Editing an antibody Fv against a RelE/ParE family toxin

The target was a RelE/ParE family toxin from a type II toxin-antitoxin system of the Parcubacteria group. Its site combined a hydrophobic helical surface, edged by charged residues, with neighboring strands and loops.

Target sequence: MDKMLKFLRKLSKKELKKMLQVIDDIERGNISHLDVKRLSGHTNIFRVRVGDIRILYIRSKTEYRLVRIERRSDTTYNL

Starting Fv: VH: QVQLVQSGAEVKKPGSSVKVSCKASGGTFNGNDFSWVRQAPGQGLEWMGRIILIRGTTNYAQKFQGRVTITADKSTSTAYMELSSLRSEDTAVYYCAREYPLLGEGGGAMDYWGQGTLVTVSS VL: DIQMTQSPSSVSASVGDRVTITCRASQGIDFLLAWYQQTPGKAPKLLIYAIFIRGSGVPSRFSGSGSGTDFTLTISSLQPEDFATYYCQQYYSDPWTFGPGTKVDIK

Predicted complex (target, then binder):
């Protein structure tokens, strides 16, 4: 939560508006229009790309929960 | 579809208490968080407090501290608000509202509201 | 506590008008701002949250903008069903607080 909020605070107004809409879409499960891929080696972890930003989320029976937001320059993923 | 159904209108005497219920149905997440908001006739909205159902913790606006008690029954997804030591200024419509937490836990905008419960305090 | 103010307190407008309502927080609230619409005799309805995001079923003529402490709700072309009172609300820190409301009436 706090790390993701800090990331969002650094975005431009245009990026922030776009990012908040994507986050809302993910949390509502409205993902058919998003650039989604399953993270290799994981059954329930997914990545959404938004320009040079990527969002990781976990899908469970009951929710879509965001776990990380970062710029693509971070190339290694361990959860 | 989330629905919030509140208990019916009440007429109370000064000095008494009122307990309003709010039953939630149609949710898609474990637990729900709820706020209580009131509106006196011809006035604006006033936040009273909230309950975080998963944890059973409450936060109250200072104005109502000591007079308001918010509780819940998790098995029925029903929240309750009790306001004690009623006075004529407490005449209002009382709403429950579900919180939609952006970025997970920790409160949110109120995306679904109950129909409201009119509480009239008169002698 | 974070005090929320709104301007104007009321506005008279005609169908088709562009209406702008402003909301100011007494301190920064990041993006944790919502707008509600209330018609007489009914519960409030969520219009906008996170400054920008329309609630479910909210027409595109409603939009939000702003940052930090200053926020705006815009109705691009007023419709008959839009005559109501509008409230902003912060959910950044306890206690949650509402603005005093802006009434939009028929001219």
């Amino acid at each position: 939560m706090d790390k993701m909020l800090k990331f969002l605070r650094k975005l431009s107004k245009k990026e922030l508006k776009k990012m908040l809409q994507v986050i809302d879409d993910i949390e509502r499960g409205n993902i058919s229009h998003l650039d989604v891929k399953r993270l290799s080696g994981h059954t329930n972890i997914f990545r959404v790309r938004v320009g040079d930003i990527r969002i990781l989320y976990i899908r469970s029976k009951t929710e879509y929960r965001l776990v990380r937001i970062e710029r693509r320059s971070d190339t290694t993923y361990n959860l | 579809q989330v629905q919030l159904v509140q208990s019916g209108a009440e007429v109370k005497k000064p000095g008494s208490s009122v307990k309003v219920s709010c039953k939630a149905s149609g949710g898609t997440f474990n637990g729900n968080d709820f706020s209580w908001v009131r509106q006196a006739p011809g006035q604006g909205l006033e936040w009273m407090g909230r309950i975080i159902l998963i944890r059973g913790t409450t936060n109250y606006a200072q104005k109502f501290q000591g007079r308001v008690t918010i509780t819940a029954d998790k098995s029925t997804s029903t929240a309750y608000m009790e306001l004690s030591s009623l006075r004529s200024e407490d005449t209002a419509v009382y709403y429950c509202a579900r919180e939609y937490p952006l970025l997970g836990e920790g409160g949110g905008a109120m995306d679904y509201w109950g129909q409201g419960t009119l509480v009239t305090v008169s002698s | 506590d974070i005090q929320m103010t709104q301007s104007p307190s009321s506005v008279s407008a005609s169908v088709g008008d562009r209406v702008t309502i402003t909301c100011r927080a007494s301190q920064g609230i990041d993006f944790l701002l919502a707008w509600y619409q209330q018609t007489p005799g009914k519960a409030p309805k969520l219009l906008i949250y996170a400054i920008f995001i329309r609630g479910s079923g909210v027409p595109s003529r409603f939009s939000g903008s702003g940052s930090g402490t200053d926020f705006t709700l815009t109705i691009s072309s007023l419709q008959p069903e839009d005559f109501a009172t509008y409230y902003c609300q912060q959910y950044y820190s306890d206690p949650w607080t509402f603005g005093p409301g802006t009434k939009v009436d028929i001219k």

Residues are numbered sequentially along each chain; antibody residues are marked VH or VL, and unmarked ones belong to the target. All structures and changes in binding were computed, not measured in the laboratory.

In the starting design, the first reference, VL F31 lay against L5, L8 and L20, while VH L102 and VH L103 covered I23. VH Y100 and VL Y49 hydrogen-bonded to D24, and VL D30 paired with R9.

The first candidate, VH L102->R + VH L103->T + VH G104->A + VL I53->K, was predicted to weaken binding and was dropped. It could not be placed reliably, but polar side chains probably suited I23 and L20 less well than the hydrophobic ones they replaced.

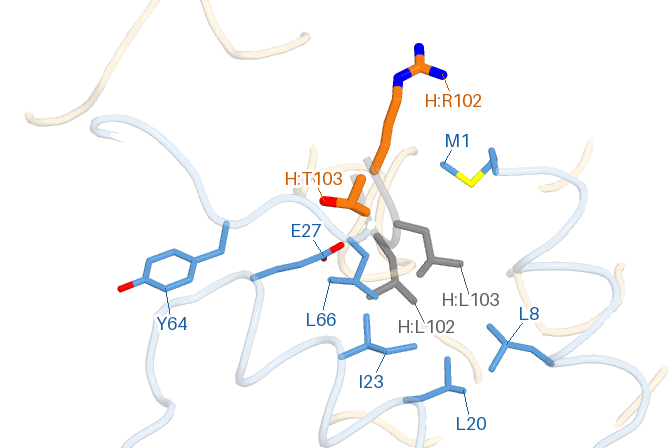
VH L103->T and VH L102->R are overlaid on the reference pose near I23 and E27, with old side chains gray, new ones orange and target residues blue. Only one of the repeated predictions is pictured each time, with dashes for its possible hydrogen bonds; the text goes by what most predictions agree on, which may be fewer bonds.

With VH L103->M + VH E105->R, predicted affinity increased, giving a new reference. The flexible methionine in CDR-H3 kept the I23 contact and a backbone hydrogen bond to E27, and reached L5, L8 and L66 in place of M1. The arginine formed a salt bridge with D2. Either edit could have supplied the gain.

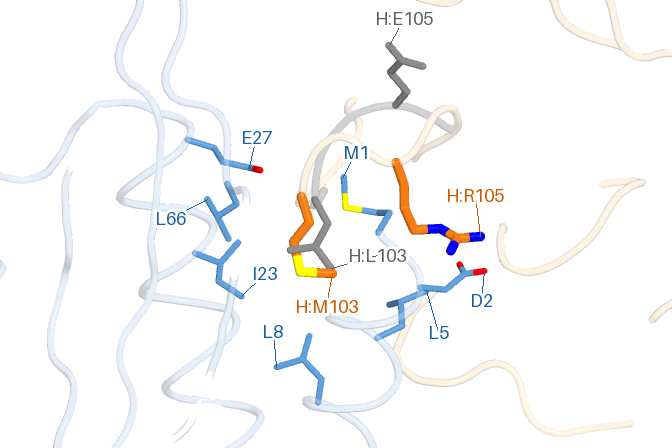
VH L103->M and VH E105->R are shown with D2, L5, L8, I23 and L66.

VH Y100->K + VL F31->V + VL Y49->Q + VL I53->S sharply decreased predicted affinity and was discarded. Its pose was uncertain. Three aromatic rings had gone together, plausibly costing both coverage of the target's leucines and hydrogen bonds to D24 and R28.

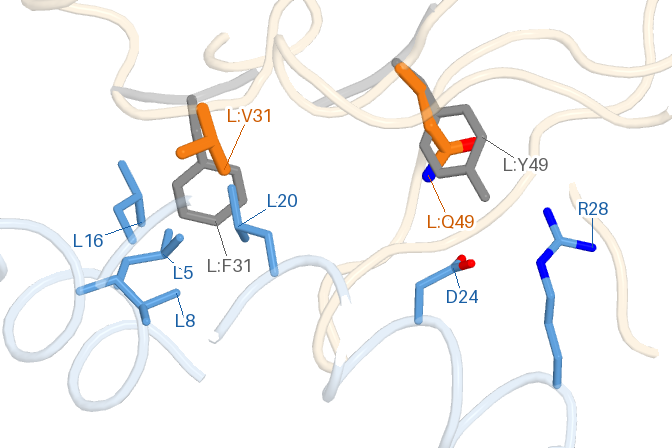
VL F31->V and VL Y49->Q are overlaid on the reference pose near L5, L20, D24 and R28.

VH L102->F + VL F52->Y was predicted to strengthen binding and became the reference. The phenylalanine added L20 to the leucine's contacts with I23 and D24, while the tyrosine kept K17 and L20 but left L16. VH M103 also reached M4. Fuller hydrophobic packing may have outweighed the loss of the D2 salt bridge.

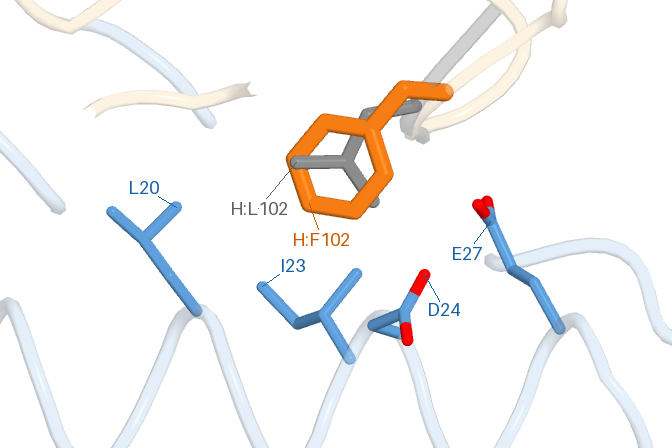
VH L102->F is shown with L20, I23 and D24.

Predicted affinity decreased with VH G104->T + VH R105->S + VL D30->V + VL R54->T, so the reference stood. The valine still touched R9 but could not pair with its charge. That loss may have contributed, although VH T104 gained a backbone hydrogen bond to E27 and contact with R65.

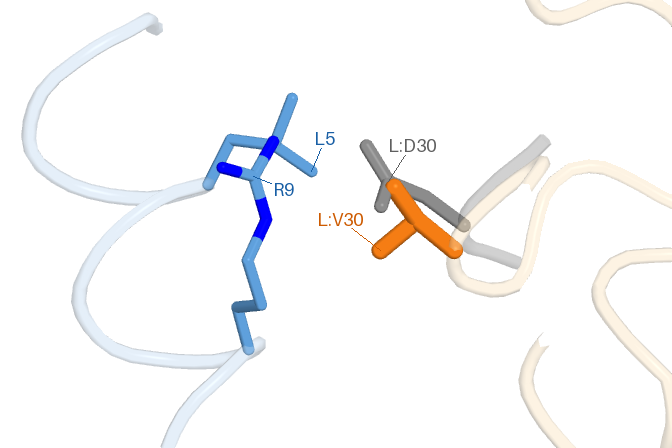
VL D30->V is shown with L5 and R9.

VH N30->G + VH G31->R + VH E99->T + VH D111->E increased predicted affinity and was carried forward. CDR-H1 now joined the interface: VH G30 hydrogen-bonded to T62, backbone to backbone, VH R31 formed a salt bridge with E63, and VH F29 settled against R28, G29 and T62. The longer acid at VH 111 reached R28. This broader footprint probably compensated for a lost bond between VH Y100 and D24.

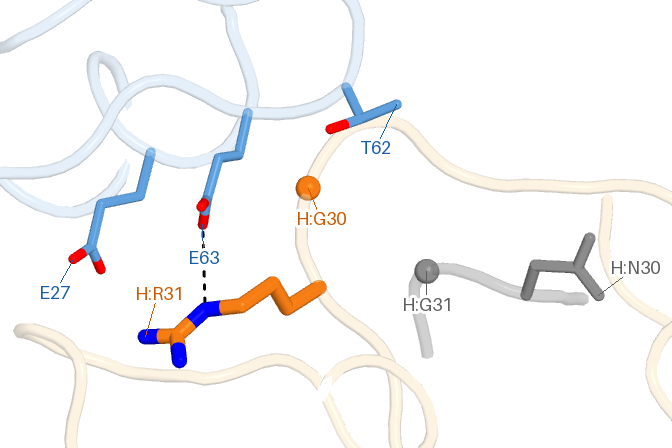
VH G31->R and VH N30->G are shown near T62 and E63, with the earlier binder overlaid on the new pose.

VH F102->N + VL I53->F was predicted to weaken binding greatly and was set aside. The small, polar asparagine gave up the ring's contacts with L20, I23 and D24, and VL F53 touched L20 but no longer D24. The backbone bond to T62 also disappeared. Uncovering the hydrophobic center was a likely cause.

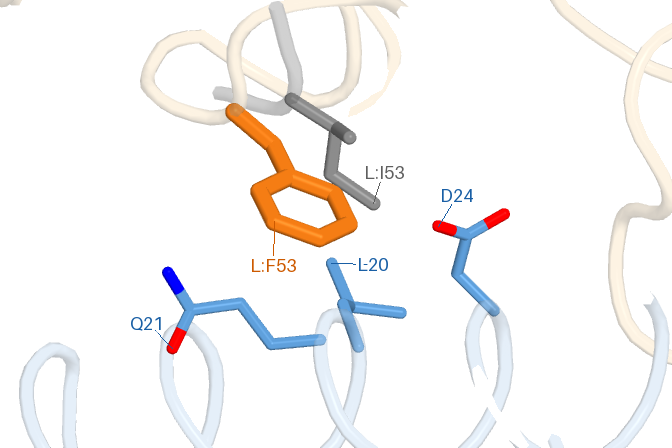
VL I53->F is shown with L20, Q21 and D24.

For VH P101->D + VH G104->A + VL D30->R + VL I53->T, predicted affinity fell steeply, and the reference remained. No dependable pose emerged. In the reference geometry, the arginine would face R9 and the aspartate would lie near E27, suggesting repulsion at both places.

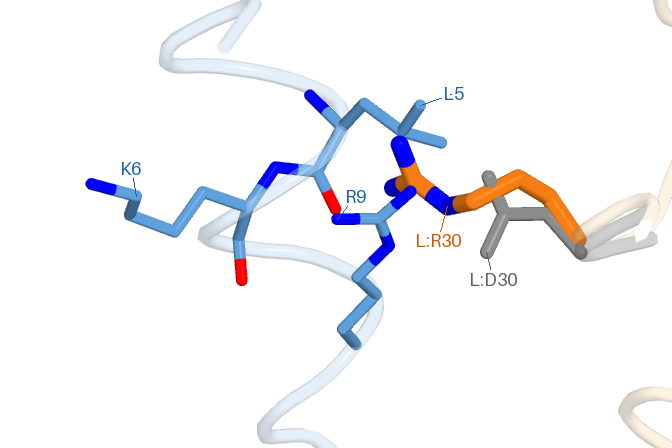
VL D30->R is overlaid on the reference pose near L5, K6 and R9.

VH I54->D + VH A109->I was predicted to strengthen binding, and both edits were kept. Neither position made lasting contact with the target before or after. VH Y100 gained hydrogen bonds to D24 and E27, so the effect may have been indirect, through the conformation of CDR-H3.

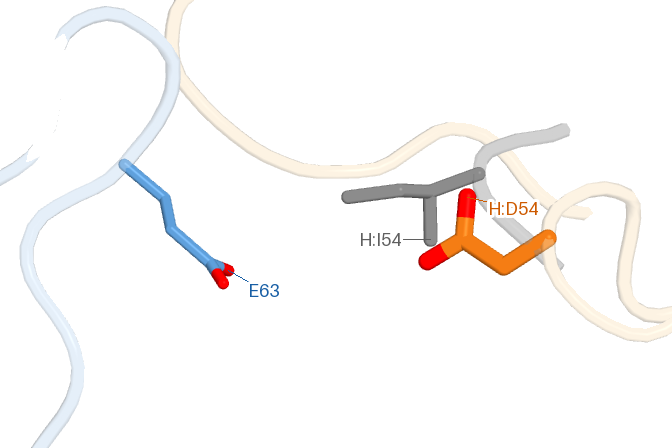
VH I54->D is shown with E63.

VH Y100->D + VH G104->Q + VL D30->S + VL Y52->P brought a large decrease in predicted affinity and was dropped. Its placement was unresolved. Aspartate might be repelled by D24 and E27, the former partners of VH Y100, while proline removed a ring that had covered K17 and L20.

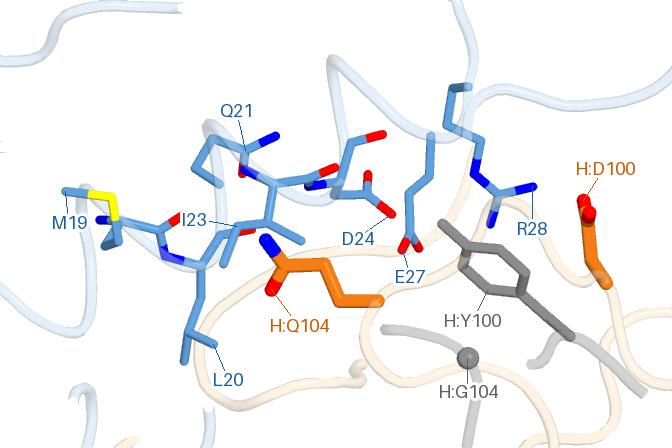
VH Y100->D and VH G104->Q are overlaid on the reference pose near D24, E27 and R28.

With VH Y100->A + VH M103->E + VH R105->L + VL Y49->F, binding was predicted to weaken greatly, and the reference stood. Both tyrosines' hydrogen bonds vanished, as did the methionine's packing against L8 and I23. The pose shifted, with VH L105 taking the place of VH F102 on L20, I23 and D24. That substitute contact apparently could not repay the losses.

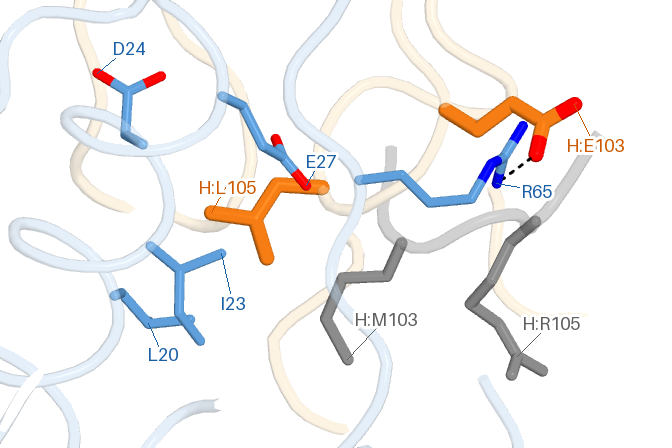
VH R105->L and VH M103->E are shown near L20, I23 and E27, with the earlier binder overlaid on the new pose.

VH R31->D + VH Y100->K + VH G104->D + VL D30->F left predicted affinity about unchanged and was not adopted. The lysine lost the tyrosine's hydrogen bonds and sat near the like-charged R28, and the salt bridges to R9 and R28 disappeared. However, VL F30 spread across L8, R9 and L16, perhaps compensating. Neither VH Y100 nor VL D30 was therefore indispensable in the predictions.

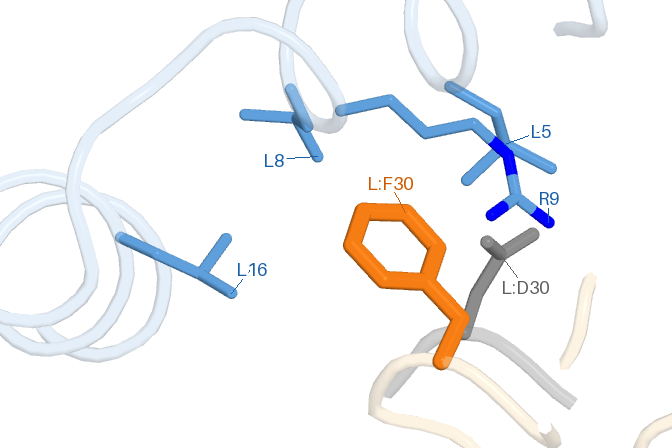
VL D30->F is shown with L5, L8, R9 and L16.

VH F29->Y + VL F31->L + VL Y49->N + VL Y52->E decreased predicted affinity markedly and was discarded. Of the broad contacts at VH 29, only Y64 remained. VL L31 exchanged L5 and L20 for L16, VL N49 lost the hydrogen bonds to D24 and R28, and VL E52 only grazed K17 and L20. The cost was probably shared among several positions.

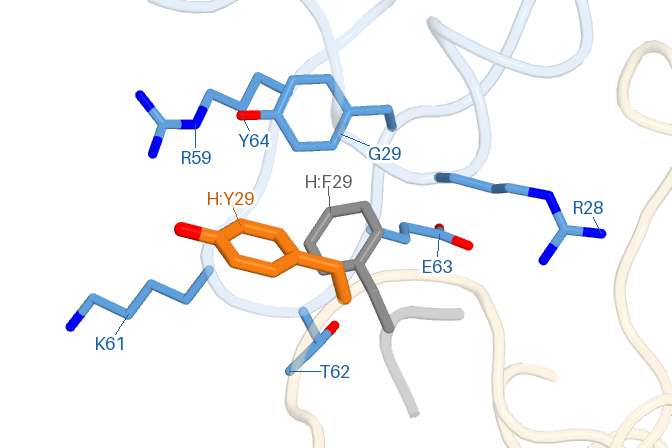
VH F29->Y is shown with R28, T62, E63 and Y64.

VH R31->P + VH R105->Y + VL F31->I + VL Y92->E was predicted to weaken binding substantially and was not kept. The isoleucine retained L5 and L20 but missed L8, and the salt bridge from VH 105 to D2 was removed. These modest changes did not fully explain so large a decrease.

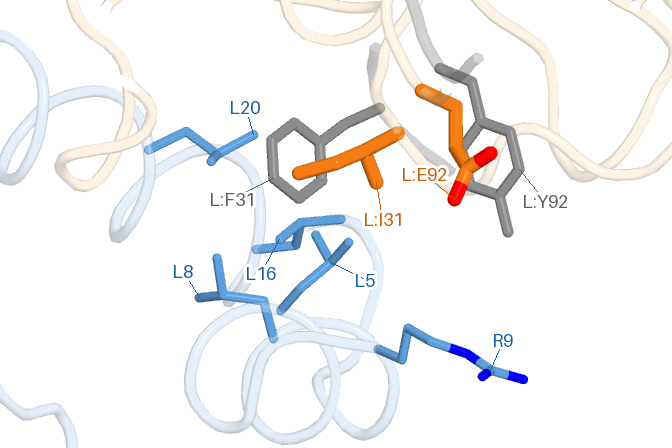
VL F31->I and VL Y92->E are shown with L5, L8, R9 and L20.

Predicted affinity decreased for VH E111->Q + VL F31->M, leaving the reference in place. Neutral glutamine could not keep the salt bridge to R28, and VH Y100 lost its bond to E27. Methionine touched the same leucines as phenylalanine, which pointed toward the lost charge, although the ring's shape may also have mattered.

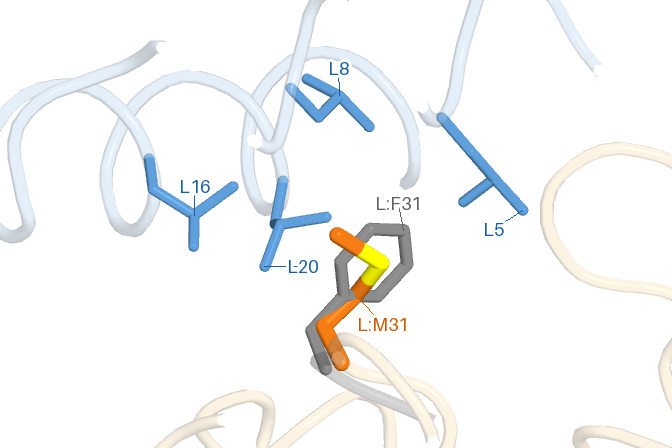
VL F31->M is shown with L5, L8 and L20.

VH L53->I + VL G55->A + VL Y91->G + VL W96->A increased predicted affinity and was retained. None of these positions engaged the target consistently in either form, and VH R105 lost its salt bridge to D2, so the contacts did not explain the gain.

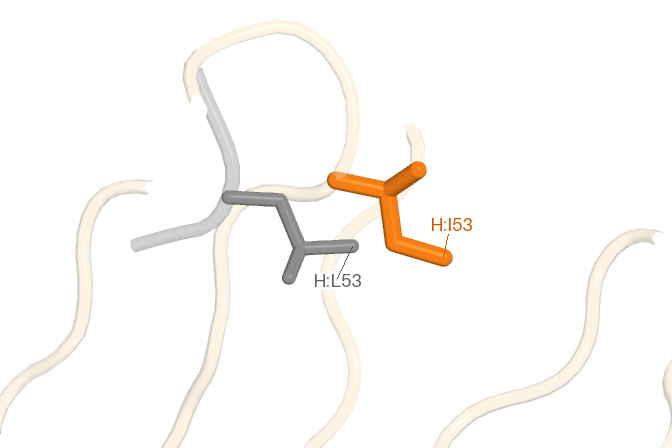
VH L53->I is shown, with no target residue near enough to appear.

That candidate was the best overall, with a confidently modelled interface and predicted binding far stronger than at the start.

Final Fv: VH: QVQLVQSGAEVKKPGSSVKVSCKASGGTFGRNDFSWVRQAPGQGLEWMGRIIIDRGTTNYAQKFQGRVTITADKSTSTAYMELSSLRSEDTAVYYCARTYPFMGRGGGIMEYWGQGTLVTVSS VL: DIQMTQSPSSVSASVGDRVTITCRASQGIDFLLAWYQQTPGKAPKLLIYAIYIRASGVPSRFSGSGSGTDFTLTISSLQPEDFATYYCQQGYSDPATFGPGTKVDIK

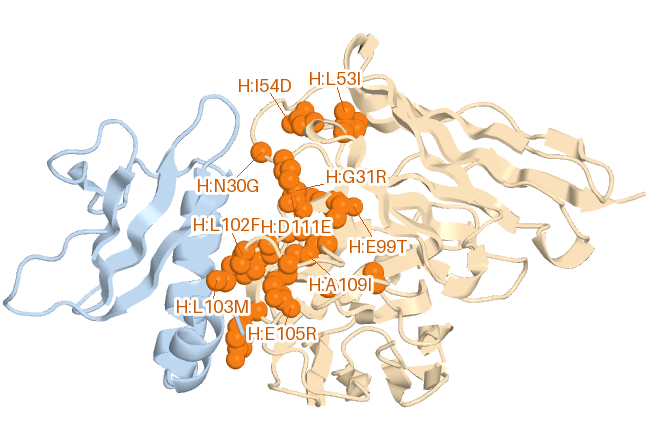
The final complex is shown with the target pale blue, the binder pale orange and side chains that differ from the start as orange spheres.

The predictions favored large hydrophobic side chains over L5, L8, L20 and I23: phenylalanine at VL 31 and VH 102 and methionine at VH 103, flanked by VL Y52 and VL I53. Around this center they favored hydrogen bonds from VH Y100 and VL Y49 to the D24, E27 and R28 cluster, and acids at VH 111 and VL 30 facing R28 and R9, although a candidate with phenylalanine at VL 30 tolerated losing several of these polar contacts. VH F29 and the backbone of VH G30 extended the interface to the loop around T62. The predictions generally disfavored combinations that put polar residues on the hydrophobic center, shrank the contacting aromatic side chains, or removed polar partners without offering new packing in return.